Engineer: The target is a DNA binding HTH domain-containing protein from Nitrospirota.

Target sequence: MEKEKSKLMNALEAFEKDFIISTMQTQGWSRKKTALDLGIPISTLKYKMKKLGIYESVPKRRTVKPKVL

Starting binder: MESEEERRRRREIRRFIRRSSKDYKRMKRAIEESNLPPEIKEKAIEALDLAHKFVIARSNGNVSEEELKNHETYMNRAIRLIRFVIESYEQ

Folding the sequences together gives this model.
Amino acid sequence: MEKEKSKLMNALEAFEKDFIISTMQTQGWSRKKTALDLGIPISTLKYKMKKLGIYESVPKRRTVKPKVL
Amino acid sequence: MESEEERRRRREIRRFIRRSSKDYKRMKRAIEESNLPPEIKEKAIEALDLAHKFVIARSNGNVSEEELKNHETYMNRAIRLIRFVIESYEQ
């Protein structure tokens, strides 16, 4: 069940993760500013970050993601 | 004082928002009508909603021309990904 669907779920999660990380990088890893920029409550952002495994608070270099499924 | 450049940019932003809203509605319906499993539908709708909220939040006149030109919006990326997901599953 999860195994057979994992490729599609992984692609959707990767997009959401990349989107949040890109916005975090733009906002200096401020969760408050990122939530405002995304138009969602900060509690929703925290939930999404936990669910997607985004635990780093250290800024990363900008990453170009050429991948489109 | 309003410049021609600012007026042009405002028109482009408005057009972009209008197109994005139509694409959002169309894609949400496509997800709902698809044969995707419920958990994948839920995740796809979450991604689409997030991208759409981003478009709305950034449309208040601070969207740079670079964001409009140089990158496909996250909305367009979400739509292409979701279309691919639907097509891949239904194959």

Analyst: All structures and outcomes here come from computed predictions, with no affinity measured.

Engineer: Where does a design changing the binder's lysine 43 to glutamate and arginine 77 to leucine land relative to the start?

Analyst: Below it, as predicted. On helix 2, Lys43 lies against the target's Met9, Leu12 and Glu13; on helix 3, Arg77 touches target Phe15 and pairs with Asp18. The variant has no reliable pose. Losing positive charges beside acidic residues may hurt, but neither replacement is isolated.

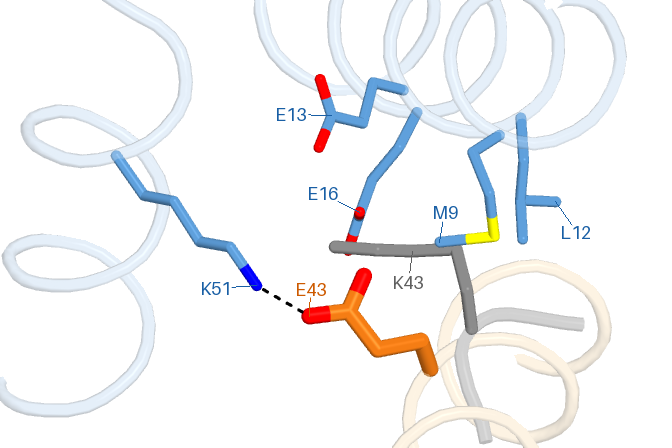
Lysine 43 to glutamate near target Met9, Leu12, Glu13 and Glu16, with the old side chain gray, the new orange and target residues blue. Dashes in these pictures mark polar contacts in a single prediction; only those that persist from model to model count as bonds in the text.

Engineer: Do glutamate 39 to serine and tyrosine 74 to phenylalanine push affinity up or down?

Analyst: Down, in the prediction. Binder Glu39 forms a salt bridge with target Lys5, while Tyr74 meets target Phe19 and hydrogen-bonds to Ser22. The replacements remove the charge and hydroxyl that plausibly support those links, and the binder's placement becomes uncertain.

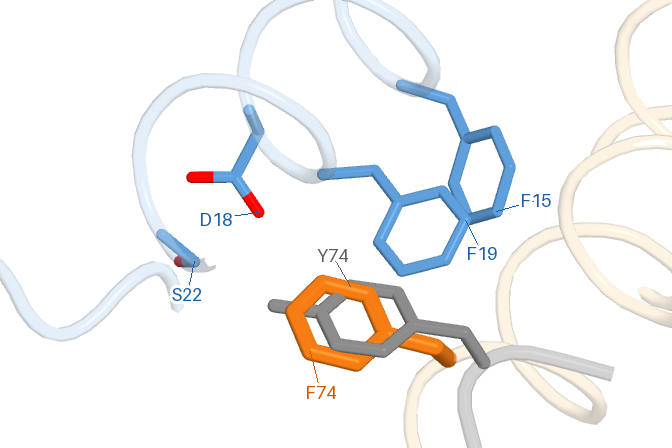
Tyrosine 74 to phenylalanine, overlaid on the earlier pose, near target Phe19 and Ser22.

Engineer: Could tyrosine 89 to tryptophan weaken the interaction?

Analyst: Unlikely; it is predicted to strengthen it greatly. Near the end of helix 3, Tyr89 rests only on target Leu8, whereas tryptophan also reaches Met1, Glu4 and Lys5. Its larger ring probably buries more of the target's N-terminal surface. This design becomes the incumbent, the base for further replacements.

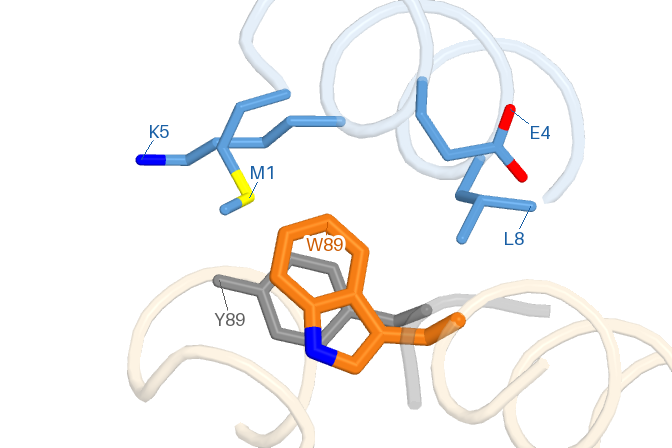
Tyrosine 89 to tryptophan with target Met1, Glu4, Lys5 and Leu8.

Engineer: Where does alanine 44 to serine with lysine 53 to arginine land against the incumbent?

Analyst: Above it, by prediction, so both are kept. On helix 2, Ser44 only grazes target Leu12, where alanine sat snugly. Lys53 merely brushed the target's loop, but arginine settles against its Gly39 and Ile40. That broader side chain may explain the gain, though the two replacements arrive together.

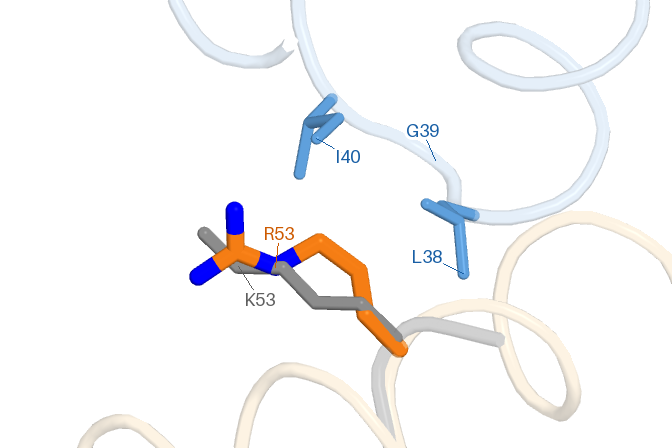
Lysine 53 to arginine beside target Leu38, Gly39 and Ile40.

Engineer: Which way does lysine 43 to alanine move affinity?

Analyst: Down, as modelled, so the incumbent stays. Binder Lys43 spans target Met9, Leu12 and Glu13 and now bridges to Glu16, despite the like charge of target Lys51 nearby. Alanine retains only Met9, suggesting that lysine's length and charge help here.

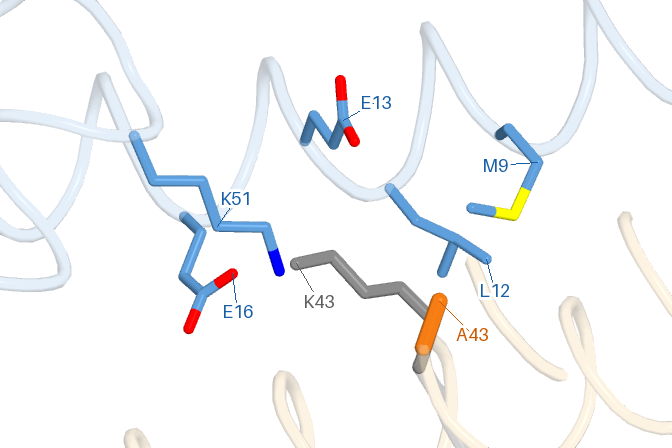
Lysine 43 to alanine among target Met9, Leu12, Glu13, Glu16 and Lys51.

Engineer: Could phenylalanine 54 to glutamine with tyrosine 74 to tryptophan weaken binding?

Analyst: Unlikely; predicted binding improves, making this the incumbent. Binder Phe54 had been only skimming target Asp37 and Leu38. Glutamine nestles against Phe19 and Leu38, hydrogen-bonds to Asp37, and makes a backbone-to-backbone hydrogen bond with Leu38. Binder Trp74 keeps tyrosine's target partners: Phe15, Asp18, Phe19 and Ser22. An amide seems suited to the partly polar patch at 54, but the larger ring at 74 could also contribute.

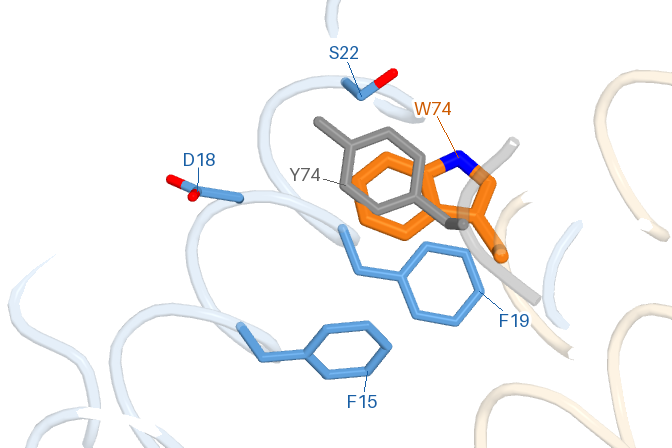
Tyrosine 74 to tryptophan against target Phe15, Asp18, Phe19 and Ser22.

Engineer: Where do serine 59 to proline and asparagine 70 to histidine leave the design?

Analyst: On par in the prediction, and neither is kept. Binder position 59 makes no lasting target contact either way. Asn70 makes none either, while histidine touches and hydrogen-bonds to target Ser22 and Thr23. Binder Leu50 loses target Ile20, however, which may offset that.

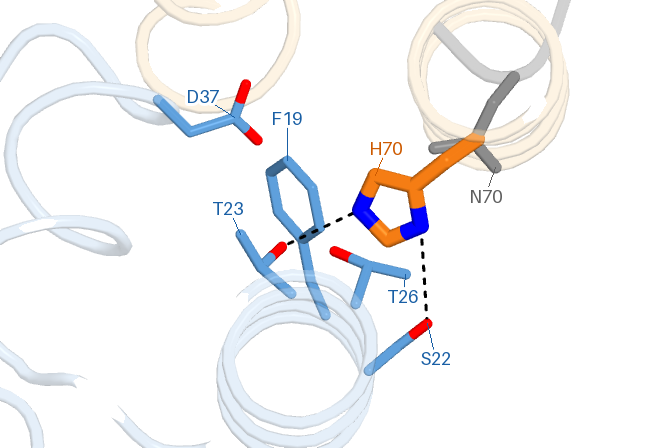
Asparagine 70 to histidine near target Ser22, Thr23 and Thr26.

Engineer: Does lysine 43 to alanine with alanine 78 to serine raise or lower affinity?

Analyst: It lowers predicted affinity. Binder Ala43 holds target Met9 and Leu12 but gives up Glu13 and Glu16, and binder Glu46 loses its salt bridge to target Lys48. On helix 3, Ser78 still meets target Phe15, as alanine did. Either replacement could be responsible.

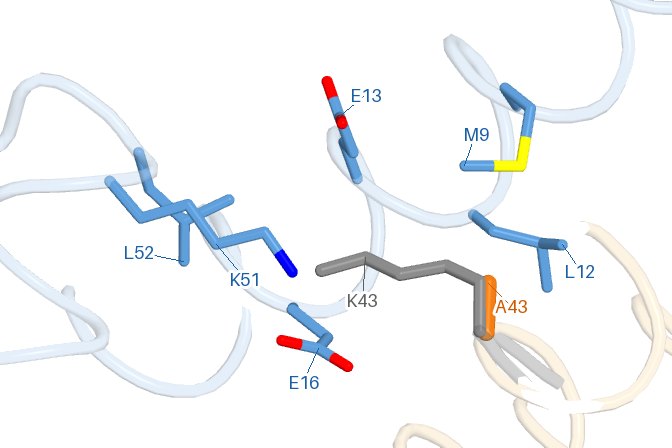
Lysine 43 to alanine near target Met9, Leu12, Glu13 and Glu16.

Engineer: Could lysine 43 to alanine with glutamate 67 to glutamine weaken the interaction?

Analyst: Unlikely; it is expected to stay similar, and the incumbent stands. Binder Ala43 again loses the Glu16 salt bridge, and neither residue at binder position 67 steadily touches the target. The contacts don't explain why the loss is tolerated here.

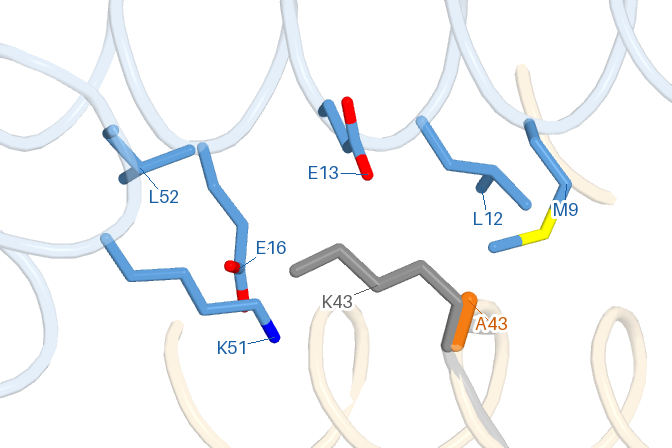
Lysine 43 to alanine facing target Met9, Leu12 and Glu16.

Engineer: Where does isoleucine 40 to leucine with lysine 43 to alanine land?

Analyst: Level with the incumbent, as computed, so it isn't adopted. Binder Leu40 covers target Lys5, Leu8 and Met9 just as isoleucine does, fitting a similarly sized hydrophobic residue. Ala43 loses the same acidic partners, and binder Ser88 gains target Leu8. Lysine's value at 43 seems to depend on context.

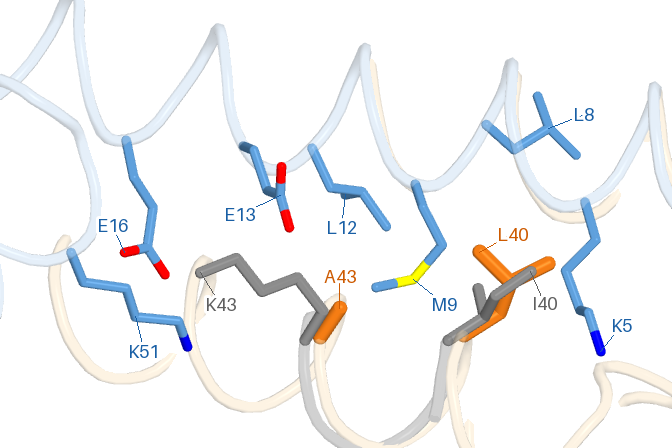
Isoleucine 40 to leucine and lysine 43 to alanine with target Lys5, Leu8, Met9 and Leu12.

Engineer: Do glutamate 46 to arginine and alanine 78 to lysine push affinity up or down?

Analyst: Far down, in the prediction, with no dependable pose. Binder Glu46 sits against target Glu16 but pairs with Lys48, which arginine could repel. Binder Ala78 lies against target Phe15, where a long, charged lysine may not fit. Their effects can't be separated.

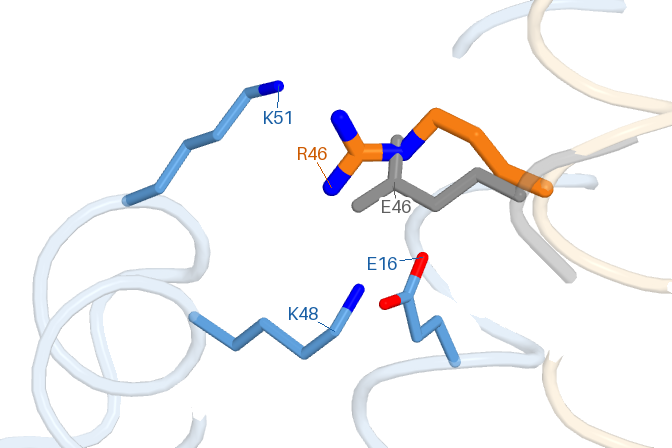
Glutamate 46 to arginine, overlaid on the earlier pose, near target Glu16, Lys48 and Lys51.

Engineer: Could leucine 81 to threonine with isoleucine 82 to leucine weaken binding?

Analyst: Yes, it likely weakens it, going by the prediction. On helix 3, Leu81 fits against target Ala11, Leu12 and Phe15, which the shorter threonine hardly reaches. Binder position 82 only grazes Leu12 either way. Lost hydrophobic contact is a possible cause, though unproven by this pair.

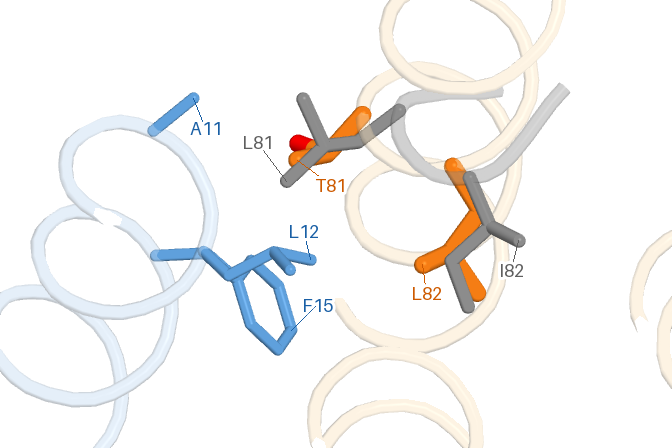
Leucine 81 to threonine and isoleucine 82 to leucine beside target Ala11, Leu12 and Phe15.

Engineer: Where does glutamate 39 to aspartate with leucine 81 to serine land?

Analyst: About even in the prediction, leaving the incumbent in place. Binder Asp39 preserves the salt bridge to target Lys5, while Ser81 makes only faint contact with target Phe15. The contacts don't explain this tolerance, and lost packing at 81 can't by itself account for the previous drop.

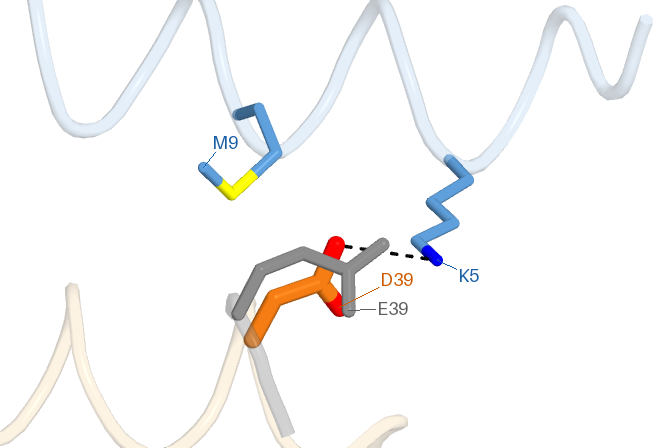
Glutamate 39 to aspartate near target Lys5 and Met9.

Engineer: Which way do arginine 58 to alanine and arginine 77 to proline move affinity?

Analyst: Sharply down, as modelled. Binder Ala58 loses arginine's salt bridge to target Asp37. Position 77 just brushes target Phe15 before and after, but proline lacks a backbone hydrogen-bond donor and may distort helix 3. Binder Leu50 also loses target Ile20 and Ile40. Either replacement might drive the fall.

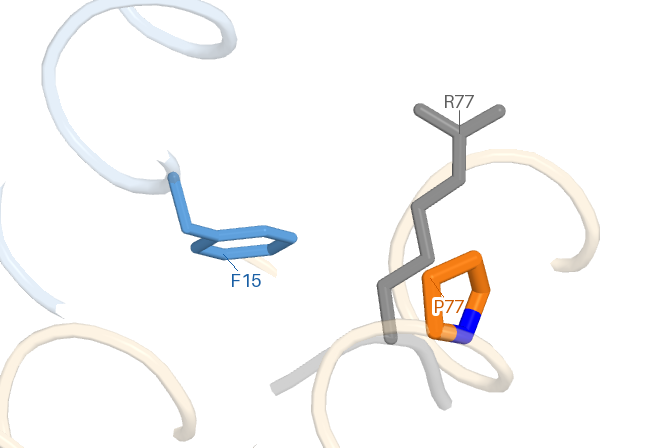
Arginine 77 to proline beside target Phe15.

Engineer: Could alanine 78 to serine alone weaken the interaction?

Analyst: Yes, weaker binding is predicted. Both residues touch target Phe15, so the contacts alone don't explain it. A hydroxyl is probably harder to bury against that ring than a methyl, consistent with polar lysine's poor showing in its paired design.

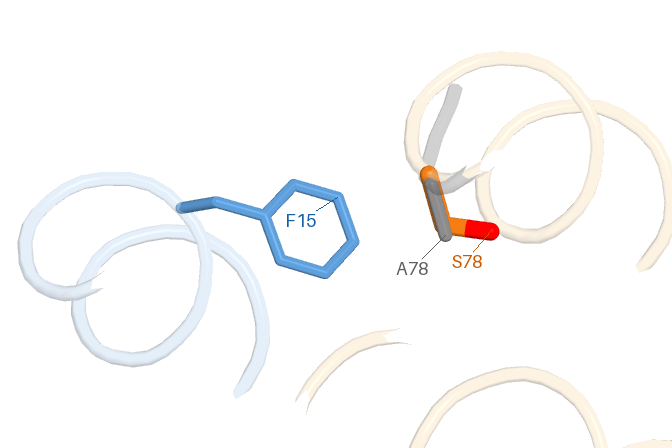
Alanine 78 to serine against target Phe15.

Engineer: Where does asparagine 70 to histidine land on its own?

Analyst: Below the incumbent, by prediction. Unlike asparagine, histidine hydrogen-bonds to target Ser22, and binder Trp74 now does too. The contacts leave the drop unexplained; as with the earlier histidine design, added hydrogen bonds bring no predicted gain.

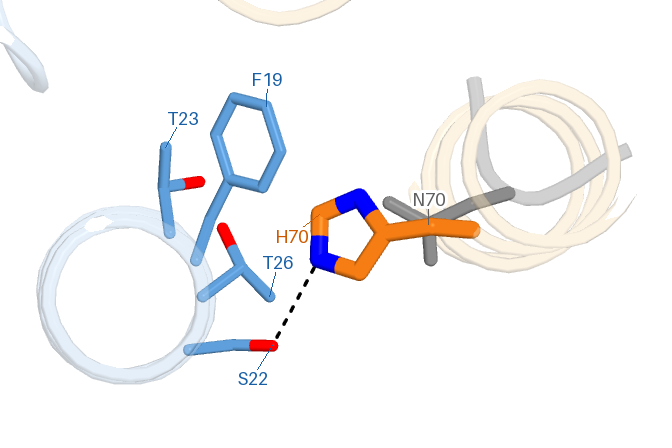
Asparagine 70 to histidine near target Phe19, Ser22 and Thr23.

Engineer: Which design is best overall?

Analyst: The one carrying Ser44, Arg53, Gln54, Trp74 and Trp89. It is predicted to be far better than the start, with a confidently modelled interface.

Final binder: MESEEERRRRREIRRFIRRSSKDYKRMKRAIEESNLPPEIKEKSIEALDLAHRQVIARSNGNVSEEELKNHETWMNRAIRLIRFVIESWEQ

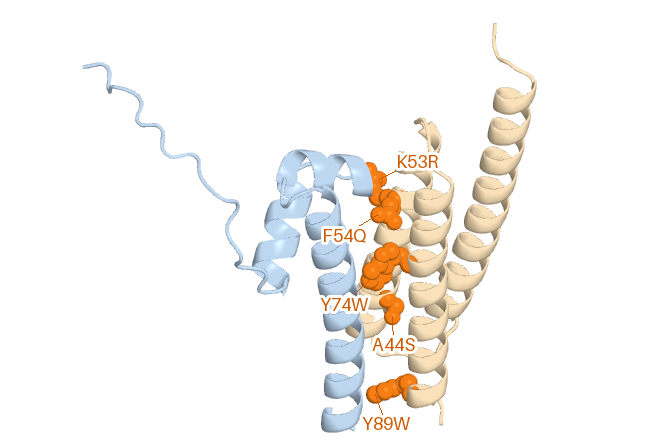
The final complex, with the target pale blue, the binder pale orange and side chains differing from the start as orange spheres.

Engineer: What does this target want from a binder?

Analyst: The predictions favor two helices covering the target's hydrophobic stripe of Leu8, Leu12, Phe15 and Phe19. Binder Ile40, Ala47, Leu50, Trp74, Leu81 and Val85 line it, although a design with serine at 81 holds level. The clearest individual preferences are a large aromatic tryptophan at 89 and a small, nonpolar alanine at 78.

Around that stripe, the favored design matches charges: binder Glu39 with target Lys5, Lys43 with Glu16, Glu46 with Lys48, and Arg58 with Asp37. Binder Arg53 hydrogen-bonds to the backbone of target Gly39, and Gln54 bonds to Asp37 and Leu38, though each came with another replacement.

The predictions argue against polar residues at binder position 78 and histidine alone at 70. Paired designs also caution against reversing the charge at 43 or 46, removing it at 39 or 58, and putting proline at 77 within helix 3.